# A nanobody interface on the response regulator RamR

Target, RamR from Streptomyces coelicolor: MGEMVRIAVVHDEKLLRSALVQLLRSDDTLDVSSHCLDADGPELSAALPADVCVVDGECLTGPEDAGAGRLRARYGDRLVVLATAKRPGVLRRAFDGGALGLVDKNAPAHRLITAVHTVARGERFLDETLTVALLKGAEMPLTTRELGVLTLASQGAPIAEIAARLHLSRGTVRNYMATAVRKVGARNRVDAIRIVQSAGWT

Starting nanobody (VHH): EVQLVESGGGLVQPGGSLTLSCAASGFTVSSYIMAWYRQAPGKKRELVAFIVSDGSTYYMDSVKGRFTISRDNAKNSVYLQMNSLRAEDTAVYYCAALSLRNSRISWGQGTLVTVSS

Predicted starting complex, target first:
């Protein structure tokens, strides 16, 4: 009877949550429970005595980032985040949040089990494909100002509102927008917003 | 303060070899993901190779088999051994350190490698 590692699986989608639980329970040294992030804060706080939390990185990118904060408060860095190289902004935010484990959703199932045991020991697990994606993310072409302008535009803010909120002239905002469009290889601002959102940068 | 200083760049003939060095201060190289990037004239900066804390390495396809990244923890330094150099390897090479805590990348000033007859 070895020491069991207690795992909390947090996922908003019931089918995917059940699939992750079944996958993890194939290792009889893991004691797996699951919860929905949207349930409520008291349930998350009270119901999840676990050594490691497994969570999908896309569940942490909603308009309210309170869920990510609650998980970090509860589990510290003992998080295993499921991520994809196709969403570099999501991946970067998960890494910035201090999660010890980053597992590629396209990896074989045994990589998740290995990651959970590694993180339970307080060690970092980082899939090679995700490491490559993180390092290639350093090639992101936009300045903070350019990304800020696109982010506000993606929320529907007109040029005049963006200018007011950022304390810039309308002309300066247009210049940042035009530069951002060119830098991401977009045809126009709508396309640039789509590209940036699709990459997870906003 | 994290600082990275590259050295070892220069002019070399095709087929030649060159070793780049990156001396780090303000952090321990074994605690970071250490990488080399390069930027050819008129091109975007691109990832060339990296080494992680457990010693595992990665290489872009066009340099695989020709370049070797290595780390010397005692000297707090990272190296890029470049063999069988080609004209397309001409670029400014940058050492970079990726923080494991916040994904910020610290950059060196770069060292120029010119591969020319």
């Amino acid at each position: 009877m070895g020491e069991m590692v207690r795992i909390a699986v947090v996922h908003d989608e019931k089918l995917l949550r059940s699939a992750l639980v079944q996958l993890l329970r194939s290792d009889d040294t893991l004691d797996v429970s699951s919860h929905c992030l949207d349930a409520d804060g008291p349930e998350l706080s009270a119901a999840l005595p676990a050594d490691v939390c497994v969570v999908d990185g896309e569940c942490l990118t909603g308009p309210e980032d309170a869920g990510a904060g609650r998980l970090r408060a509860r589990y510290g860095d003992r998080l295993v985040v499921l991520a994809t190289a196709k969403r570099p902004g999501v991946l970067r935010r998960a890494f910035d949040g201090g999660a010890l484990g980053l597992v590629d959703k396209n990896a074989p199932a045994h990589r998740l089990i290995t990651a959970v045991h590694t993180v339970a020991r307080g060690e970092r697990f980082l899939d090679e494909t995700l490491t490559v994606a993180l390092l290639k993310g350093a090639e992101m072409p936009l300045t903070t100002r350019e990304l800020g302008v696109l982010t506000l535009a993606s929320q529907g803010a007109p040029i005049a509102e963006i200018a007011a909120r950022l304390h810039l002239s309308r002309g300066t905002v247009r210049n940042y927008m035009a530069t951002a469009v060119r830098k991401v290889g977009a045809r126009n601002r709508v396309d640039a917003i789509r590209i940036v959102q699709s990459a997870g940068w906003t | 303060e994290v600082q990275l200083v590259e050295s070892g760049g220069g002019l070399v003939q095709p087929g030649g070899s060159l070793t780049l060095s990156c001396a780090a201060s303000g952090f321990t190289v074994s605690s970071y993901i250490m990488a080399w990037y390069r930027q050819a004239p008129g091109k975007k900066r691109e990832l060339v190779a990296f080494i992680v804390s457990d010693g595992s390495t990665y290489y872009m396809d066009s340099v695989k088999g020709r370049f070797t990244i290595s780390r010397d923890n005692a000297k707090n330094s990272v190296y890029l051994q470049m063999n069988s150099l080609r004209a397309e390897d001409t670029a400014v090479y940058y050492c970079a350190a990726l923080s494991l805590r916040n994904s910020r990348i610290s950059w060196g000033q770069g060292t120029l490698v010119t591969v020319s007859s």

The site was a mostly helical surface, with the target's hydrophobic Phe95, Val132, Leu135 and Ala138 bordered by its charged Arg92, Asp96, Arg124 and Glu139. Binder Ile33, Leu47, Phe50 and Leu98 gathered around target Leu135, whose backbone accepted a hydrogen bond from binder Tyr37. CDR3 reached across to target Arg92, Phe95, Asp96 and Arg124. Numbering runs sequentially along each chain and follows no antibody scheme.

Every structure and effect described here was computed, and none was measured. Each trial edited the parent sequence, meaning the best design up to that point.

## CDR3 and its neighbors around target Phe95 and Leu135

Trial 1 combined I33T in CDR1 with L98M in CDR3. Both original residues lay against target Leu135, and Leu98 also met target Phe95. Computed binding went down sharply, and the nanobody could not be placed reliably. A smaller polar residue and a more flexible one may have loosened the enclosure of Leu135, though their effects were not separated.

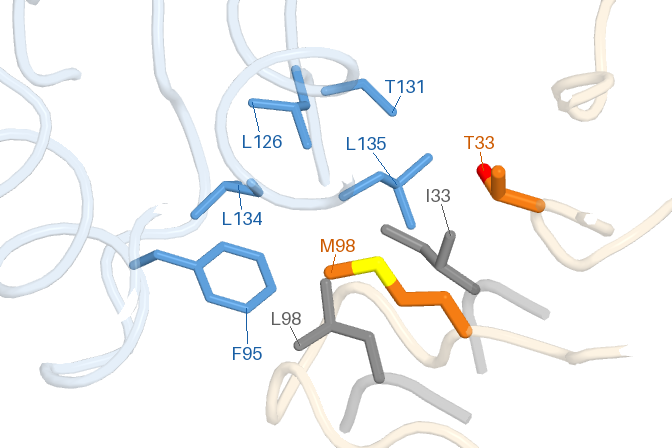
I33T and L98M, with old side chains in gray, new ones in orange and target residues, including Phe95 and Leu135, in blue. Here and below, any dashes link polar atoms that lie close in one sampled model; some don't hold up in repeat predictions, and the text doesn't count them.

Trial 2 made I105F, enlarging a CDR3 residue that rested on target Ala138. Predicted binding was about the same, and the edit was not kept. In a shifted pose, the ring also reached target Arg92 and Leu135, while binder Ser103 lost a hydrogen bond to target Asp96. These changes may have offset each other.

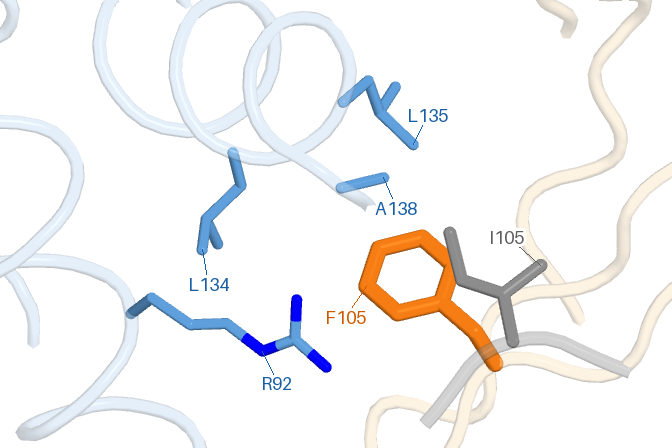
I105F beside target Arg92, Leu134, Leu135 and Ala138.

Trial 3 tried S103Y in CDR3, where the serine hydrogen-bonded to target Arg92 and Asp96 and touched Phe95. The edit was computed to be strongly unfavorable. No dependable pose emerged, so it could only be inferred that, in this parent sequence, the ring did not make up for the serine's polar contacts.

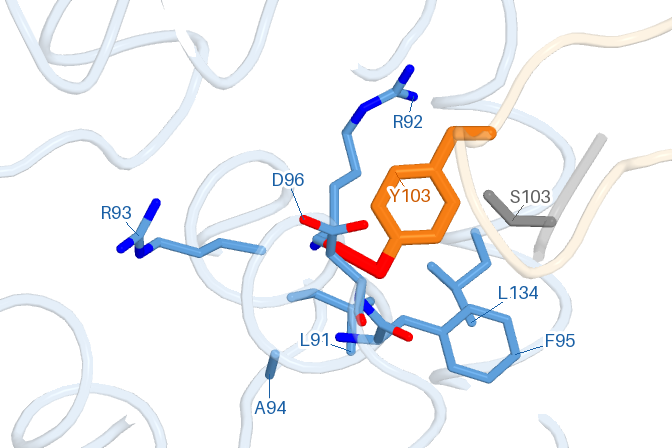
S103Y among target Arg92, Phe95, Asp96 and Leu134.

Trial 4 paired R104Q with I105L. Binder Arg104 only grazed target Arg92, and Ile105 sat on target Ala138. Computed binding hardly moved, and the parent sequence stayed. Leu105 preserved the Ala138 contact and Gln104 found no steady partner, consistent with a conservative swap beside a peripheral position.

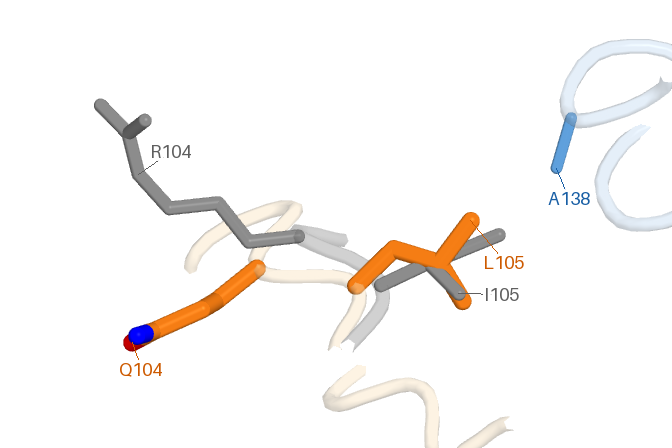
R104Q and I105L near target Ala138, with the old binder laid onto the new pose.

Trial 5 introduced Y58R in CDR2 and R104D in CDR3. The tyrosine had leaned on target Val132, and the arginine had brushed target Arg92. The pair was expected neither to help nor to hurt, and was dropped. Arg58 kept the Val132 contact and formed a salt bridge with target Glu128, but CDR3 lost hydrogen bonds to target Arg124 and Asp96, perhaps canceling any benefit.

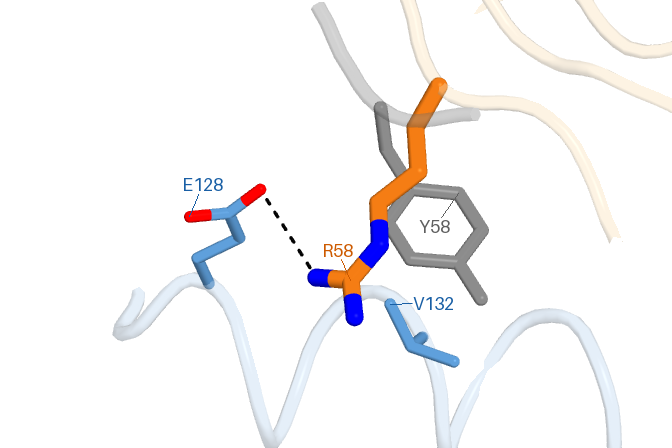
Y58R next to target Glu128 and Val132.

Trial 6 made S103G, removing the side chain that bonded to target Arg92 and Asp96. The design was predicted to bind more weakly and had no reliable pose. Losing the hydroxyl and making the loop more flexible were both plausible causes.

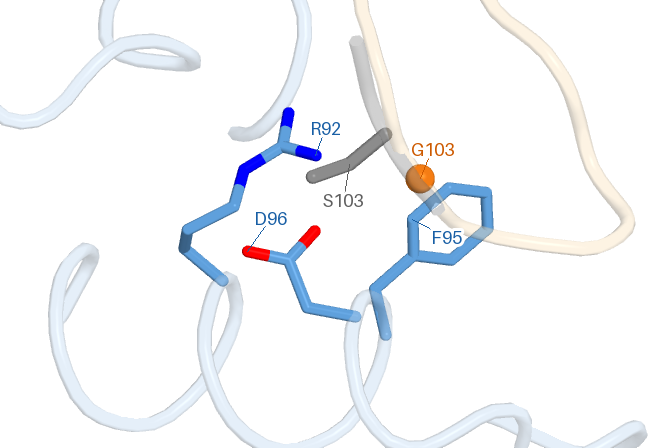
S103G with target Arg92, Phe95 and Asp96.

Trial 7 combined L98T and R101N in CDR3. Leu98 contacted target Phe95 and Leu135, whereas Arg101 scarcely reached target Phe95 and Asp96. The result was a large predicted loss, with no trustworthy placement of the binder. Shortening the leucine and making it polar seemed the likelier cause, but neither edit was tested alone.

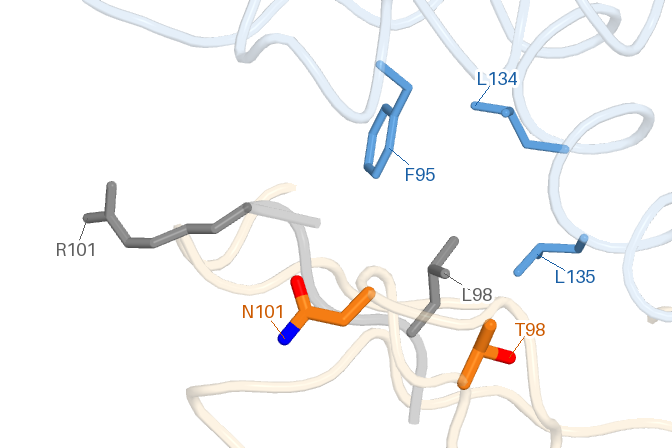
L98T and R101N near target Phe95, Leu134 and Leu135.

## The CDR2 and CDR3 sides of the interface

Trial 8 joined V52N in CDR2 to I105F. Val52 made only a glancing contact with target Thr131, and Ile105 lay on target Ala138. The design was predicted to bind more tightly and became the parent sequence. Phe105 spanned target Arg92, Leu135 and Ala138, and binder Tyr37 gained contacts with target Ala138 and Glu139. Since I105F alone had been neutral, V52N or the combination apparently mattered. Asn52 had no steady target contact, so the contacts did not explain how.

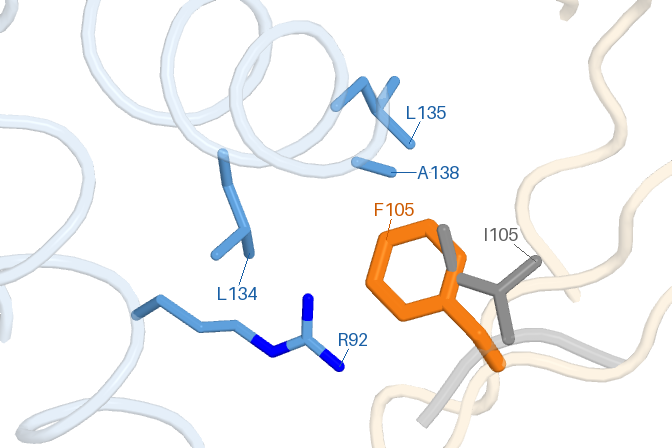
I105F against target Arg92, Leu135 and Ala138.

Trial 9 tested F50W in CDR2, where the phenylalanine covered target Thr131, Val132 and Leu135. The edit was computed to be roughly neutral and was not adopted. Trp50 retained the latter two contacts, while binder Tyr58 lost target Val132 and binder Leu98 lost target Leu135. The larger ring seemed to fit at some expense to its neighbors.

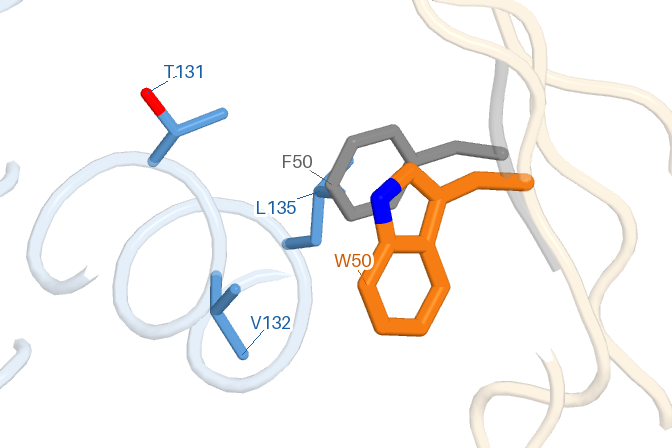
F50W over target Thr131, Val132 and Leu135.

Trial 10 made L100Y and S103Y in CDR3. Leu100 touched target Phe95 and Arg124, bonding to the latter through its own backbone. Ser103 now lay against target Phe95 and Asp96 and bonded to the Phe95 backbone. Computed binding went up, and both edits were carried forward.

Tyr100 kept the Arg124 contacts. Tyr103 settled among target Arg92, Phe95, Asp96 and Leu134, with hydrogen bonds to the backbone of target Leu134 and Ala138 and from its own backbone to Asp96. This network plausibly contributed, although the gain belonged to the pair. S103Y had been strongly unfavorable in trial 3, so its predicted effect apparently depended on the residues at binder positions 52, 100 or 105.

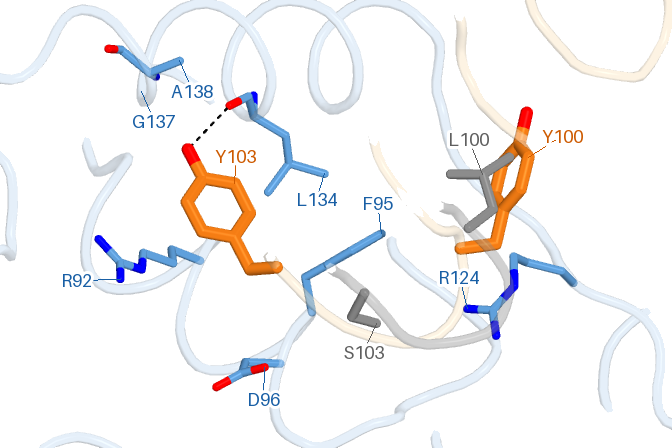
L100Y and S103Y with target Arg92, Phe95, Asp96, Arg124, Leu134 and Ala138.

## Along the CDR3 loop

Trial 11 combined N102V and Y103V. Asn102 skimmed target Phe95 and Asp96, while Tyr103 linked that region to target Leu134 and Ala138. The pair was expected to hurt binding badly. The pose shifted, Val102 had no stable contact, and Val103 managed only a contact with target Asp96 and a backbone bond to target Arg92. Valine was probably too short to replace the tyrosine's bridge, though N102V may have shared the blame.

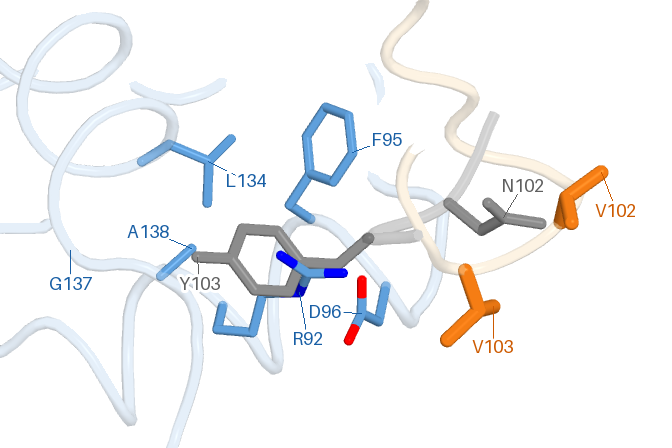
N102V and Y103V near target Arg92, Phe95, Asp96 and Leu134.

Trial 12 introduced S99V and Y100Q. Ser99 lightly touched target Phe95, and Tyr100 held target Arg124 through packing and a backbone bond. Computed binding went down. In a shifted pose, Gln100 turned to Phe95 and the Val99 backbone bonded to target Arg92. Binder Arg101 came close to the like-charged target Arg72, and binder Tyr37 and Leu47 lost contacts. This rearrangement likely cost more than the new bonds supplied.

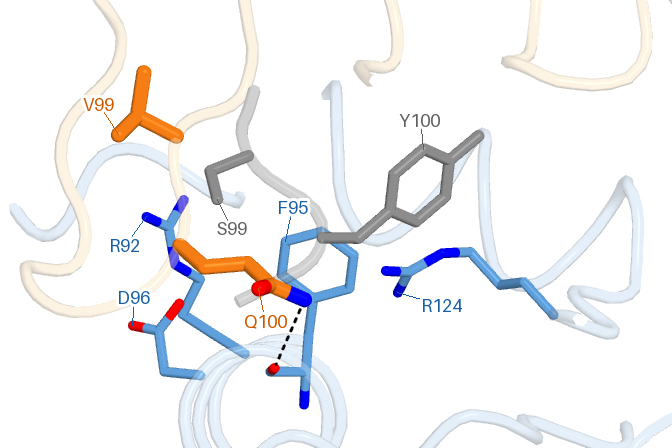
S99V and Y100Q by target Arg92, Phe95 and Arg124, with the old binder laid onto the new pose.

Trial 13 paired S99F with Y103W, replacing the serine at the edge of target Phe95 and the tyrosine bonded to target Leu134 and Ala138. The outcome was a predicted loss. Phe99 remained marginal, while Trp103 kept the Ala138 bond but gave up the Leu134 bond and the packing on Phe95. Binder Tyr37 also lost packing, suggesting that the bulkier loop seated less well.

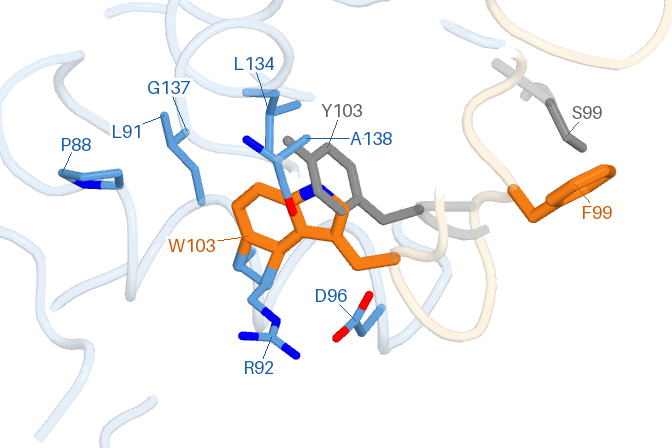
S99F and Y103W with target Arg92, Asp96, Leu134, Gly137 and Ala138.

Trial 14 made the single edit L98F, at the leucine lying against target Phe95 and Leu135. The design was predicted to bind far more weakly. Phe98 kept both partners and added target Ala138, but binder Tyr37 stopped packing against Leu135 and Ala138, and binder Leu47 lost its backbone bond to target Glu139. The ring probably crowded the framework away from the helix.

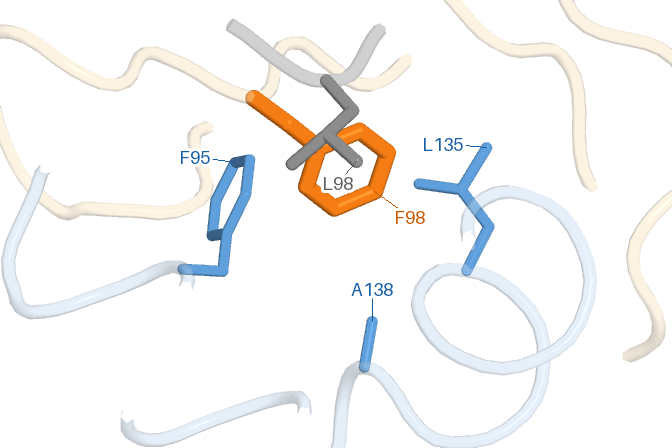
L98F between target Phe95, Leu135 and Ala138.

Trial 15 tried Y103F with F105L. Tyr103 bonded to the backbone of target Leu134 and Ala138, and Phe105 covered target Leu135 and Ala138. The pair was computed to be unfavorable. Phe103 retained much of the ring's packing but, lacking a hydroxyl, lost both bonds, and Leu105 reached only Ala138. Either loss could have accounted for the result.

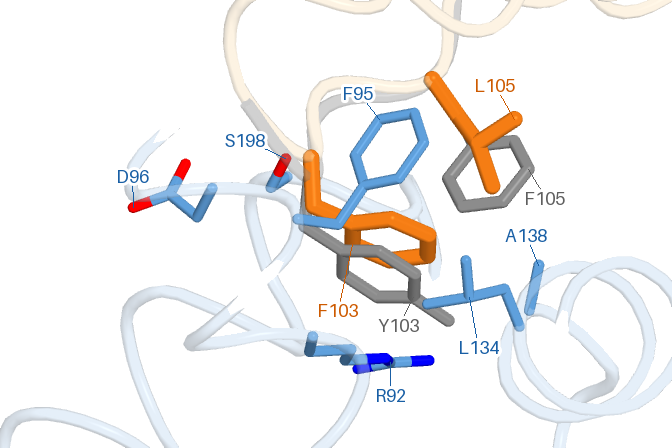
Y103F and F105L near target Arg92, Phe95, Leu134 and Ala138, with the old binder laid onto the new pose.

## CDR2 and CDR3 from target Arg124 to Glu139

Trial 16 made Y58W in CDR2, where the tyrosine rested on target Val132. There was a slight predicted gain, and the edit entered the parent sequence. Trp58 touched target Glu128 as well as Val132, with no contacts changed elsewhere. The broader ring presumably covered a little more surface without disturbing its neighbors.

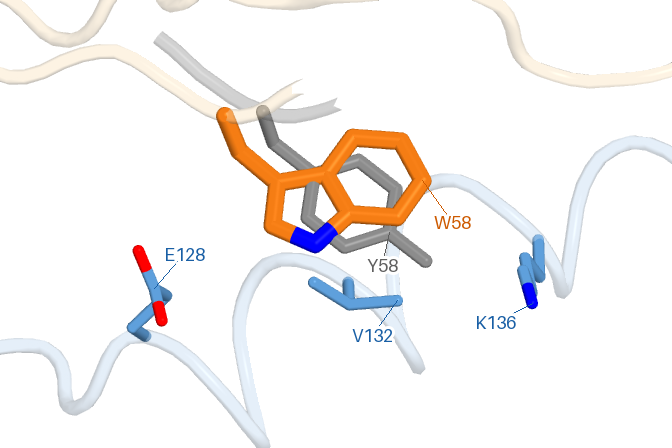
Y58W beside target Glu128, Val132 and Lys136.

Trial 17 combined F50R and F105R. Both rings contacted target Leu135, with Phe50 also on target Thr131 and Val132 and Phe105 on target Ala138. Computed binding fell steeply. Arg50 hydrogen-bonded to Thr131 and still touched Leu135, while Arg105 bonded to the target backbone and formed a salt bridge with target Glu139. These polar links apparently could not repay the lost aromatic packing and the cost of stripping water from two charges.

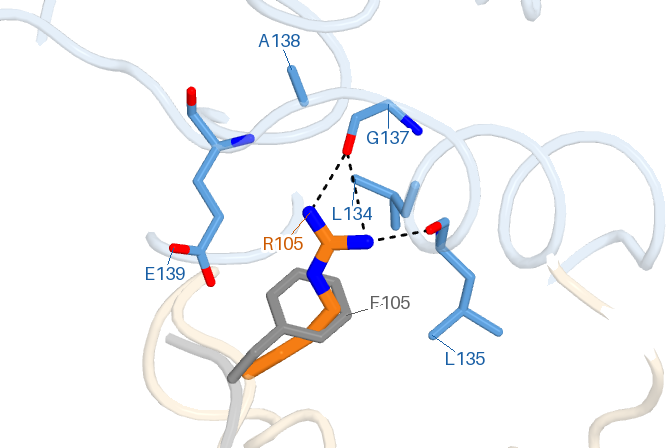
F105R by target Leu135, Gly137 and Glu139, with the old binder laid onto the new pose.

Trial 18 paired the reversion W58Y with Y103P. Trp58 lay on target Glu128 and Val132, and Tyr103 stretched from target Arg92 to Leu134 and Ala138. The edits were expected to hurt binding. Tyr58 touched only Val132, and Pro103 reached only target Arg92 and Asp96. Given the small effect at position 58 in trial 16, replacing Tyr103 with proline probably explained much of the drop.

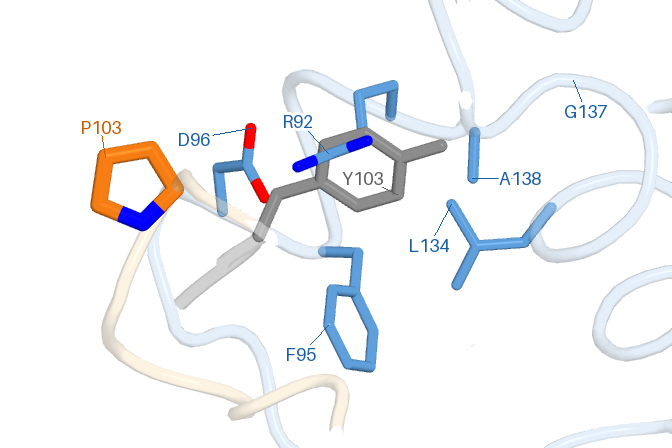
Y103P among target Arg92, Phe95, Asp96, Leu134 and Ala138.

Trial 19 tested Y100Q alone, at the tyrosine that lay against target Arg124 and bonded to it through the backbone. Predicted binding was essentially unchanged, and the parent sequence was retained. Gln100 kept the backbone bond and traded packing for a side-chain hydrogen bond to Arg124. The ring thus seemed dispensable, which pointed toward S99V or the combination as the source of the loss in trial 12.

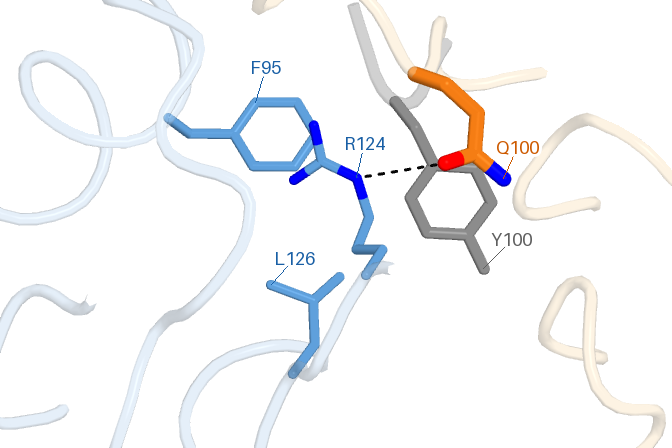
Y100Q with target Phe95, Arg124 and Leu126.

## The whole interface

The best design came from trial 16: EVQLVESGGGLVQPGGSLTLSCAASGFTVSSYIMAWYRQAPGKKRELVAFINSDGSTWYMDSVKGRFTISRDNAKNSVYLQMNSLRAEDTAVYYCAALSYRNYRFSWGQGTLVTVSS

It carried V52N, Y58W, L100Y, S103Y and I105F and was predicted to bind far more tightly than the starting nanobody, although confidence in its modelled interface was only moderate.

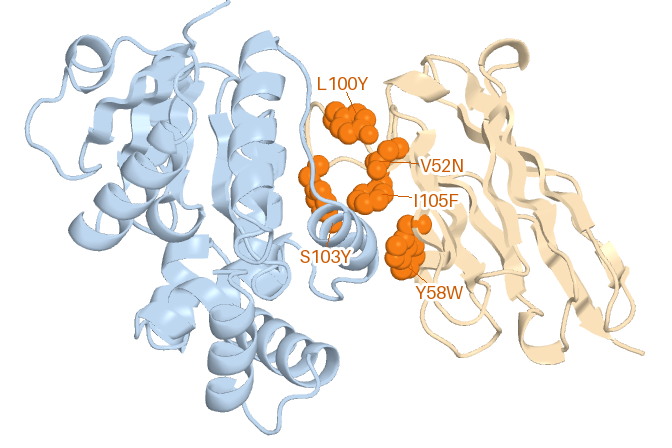
The whole final complex, with the target in pale blue, the binder in pale orange and side chains that differ from the start as orange spheres.

The predictions favored a hydrophobic enclosure for target Leu135, built from binder Ile33, Leu47, Phe50, Leu98 and Phe105. Framework residues supported it, with binder Tyr37 bonding to the Leu135 backbone and joining binder Trp107 on target Ala138. Leucine was the best residue tried at binder position 98, and position 50 accepted either phenylalanine or tryptophan. At position 58, tryptophan held a slight edge.

At binder position 103, the predictions favored tyrosine, whose ring packed by target Arg92 and Phe95 while its hydroxyl reached the backbone of target Leu134 and Ala138. That preference appeared only alongside the edits at 52, 100 and 105. Position 100 accepted tyrosine or glutamine with its backbone bond to target Arg124 intact, and position 104 appeared tolerant.

The changes to avoid, by these predictions, were an aromatic ring at binder position 98, paired edits that put polar or charged residues around target Leu135, and replacement of Tyr103 once it was established. Extra salt bridges were no sign of tighter predicted binding, and several unfavorable designs gained contacts in CDR3 while losing the packing of binder Tyr37.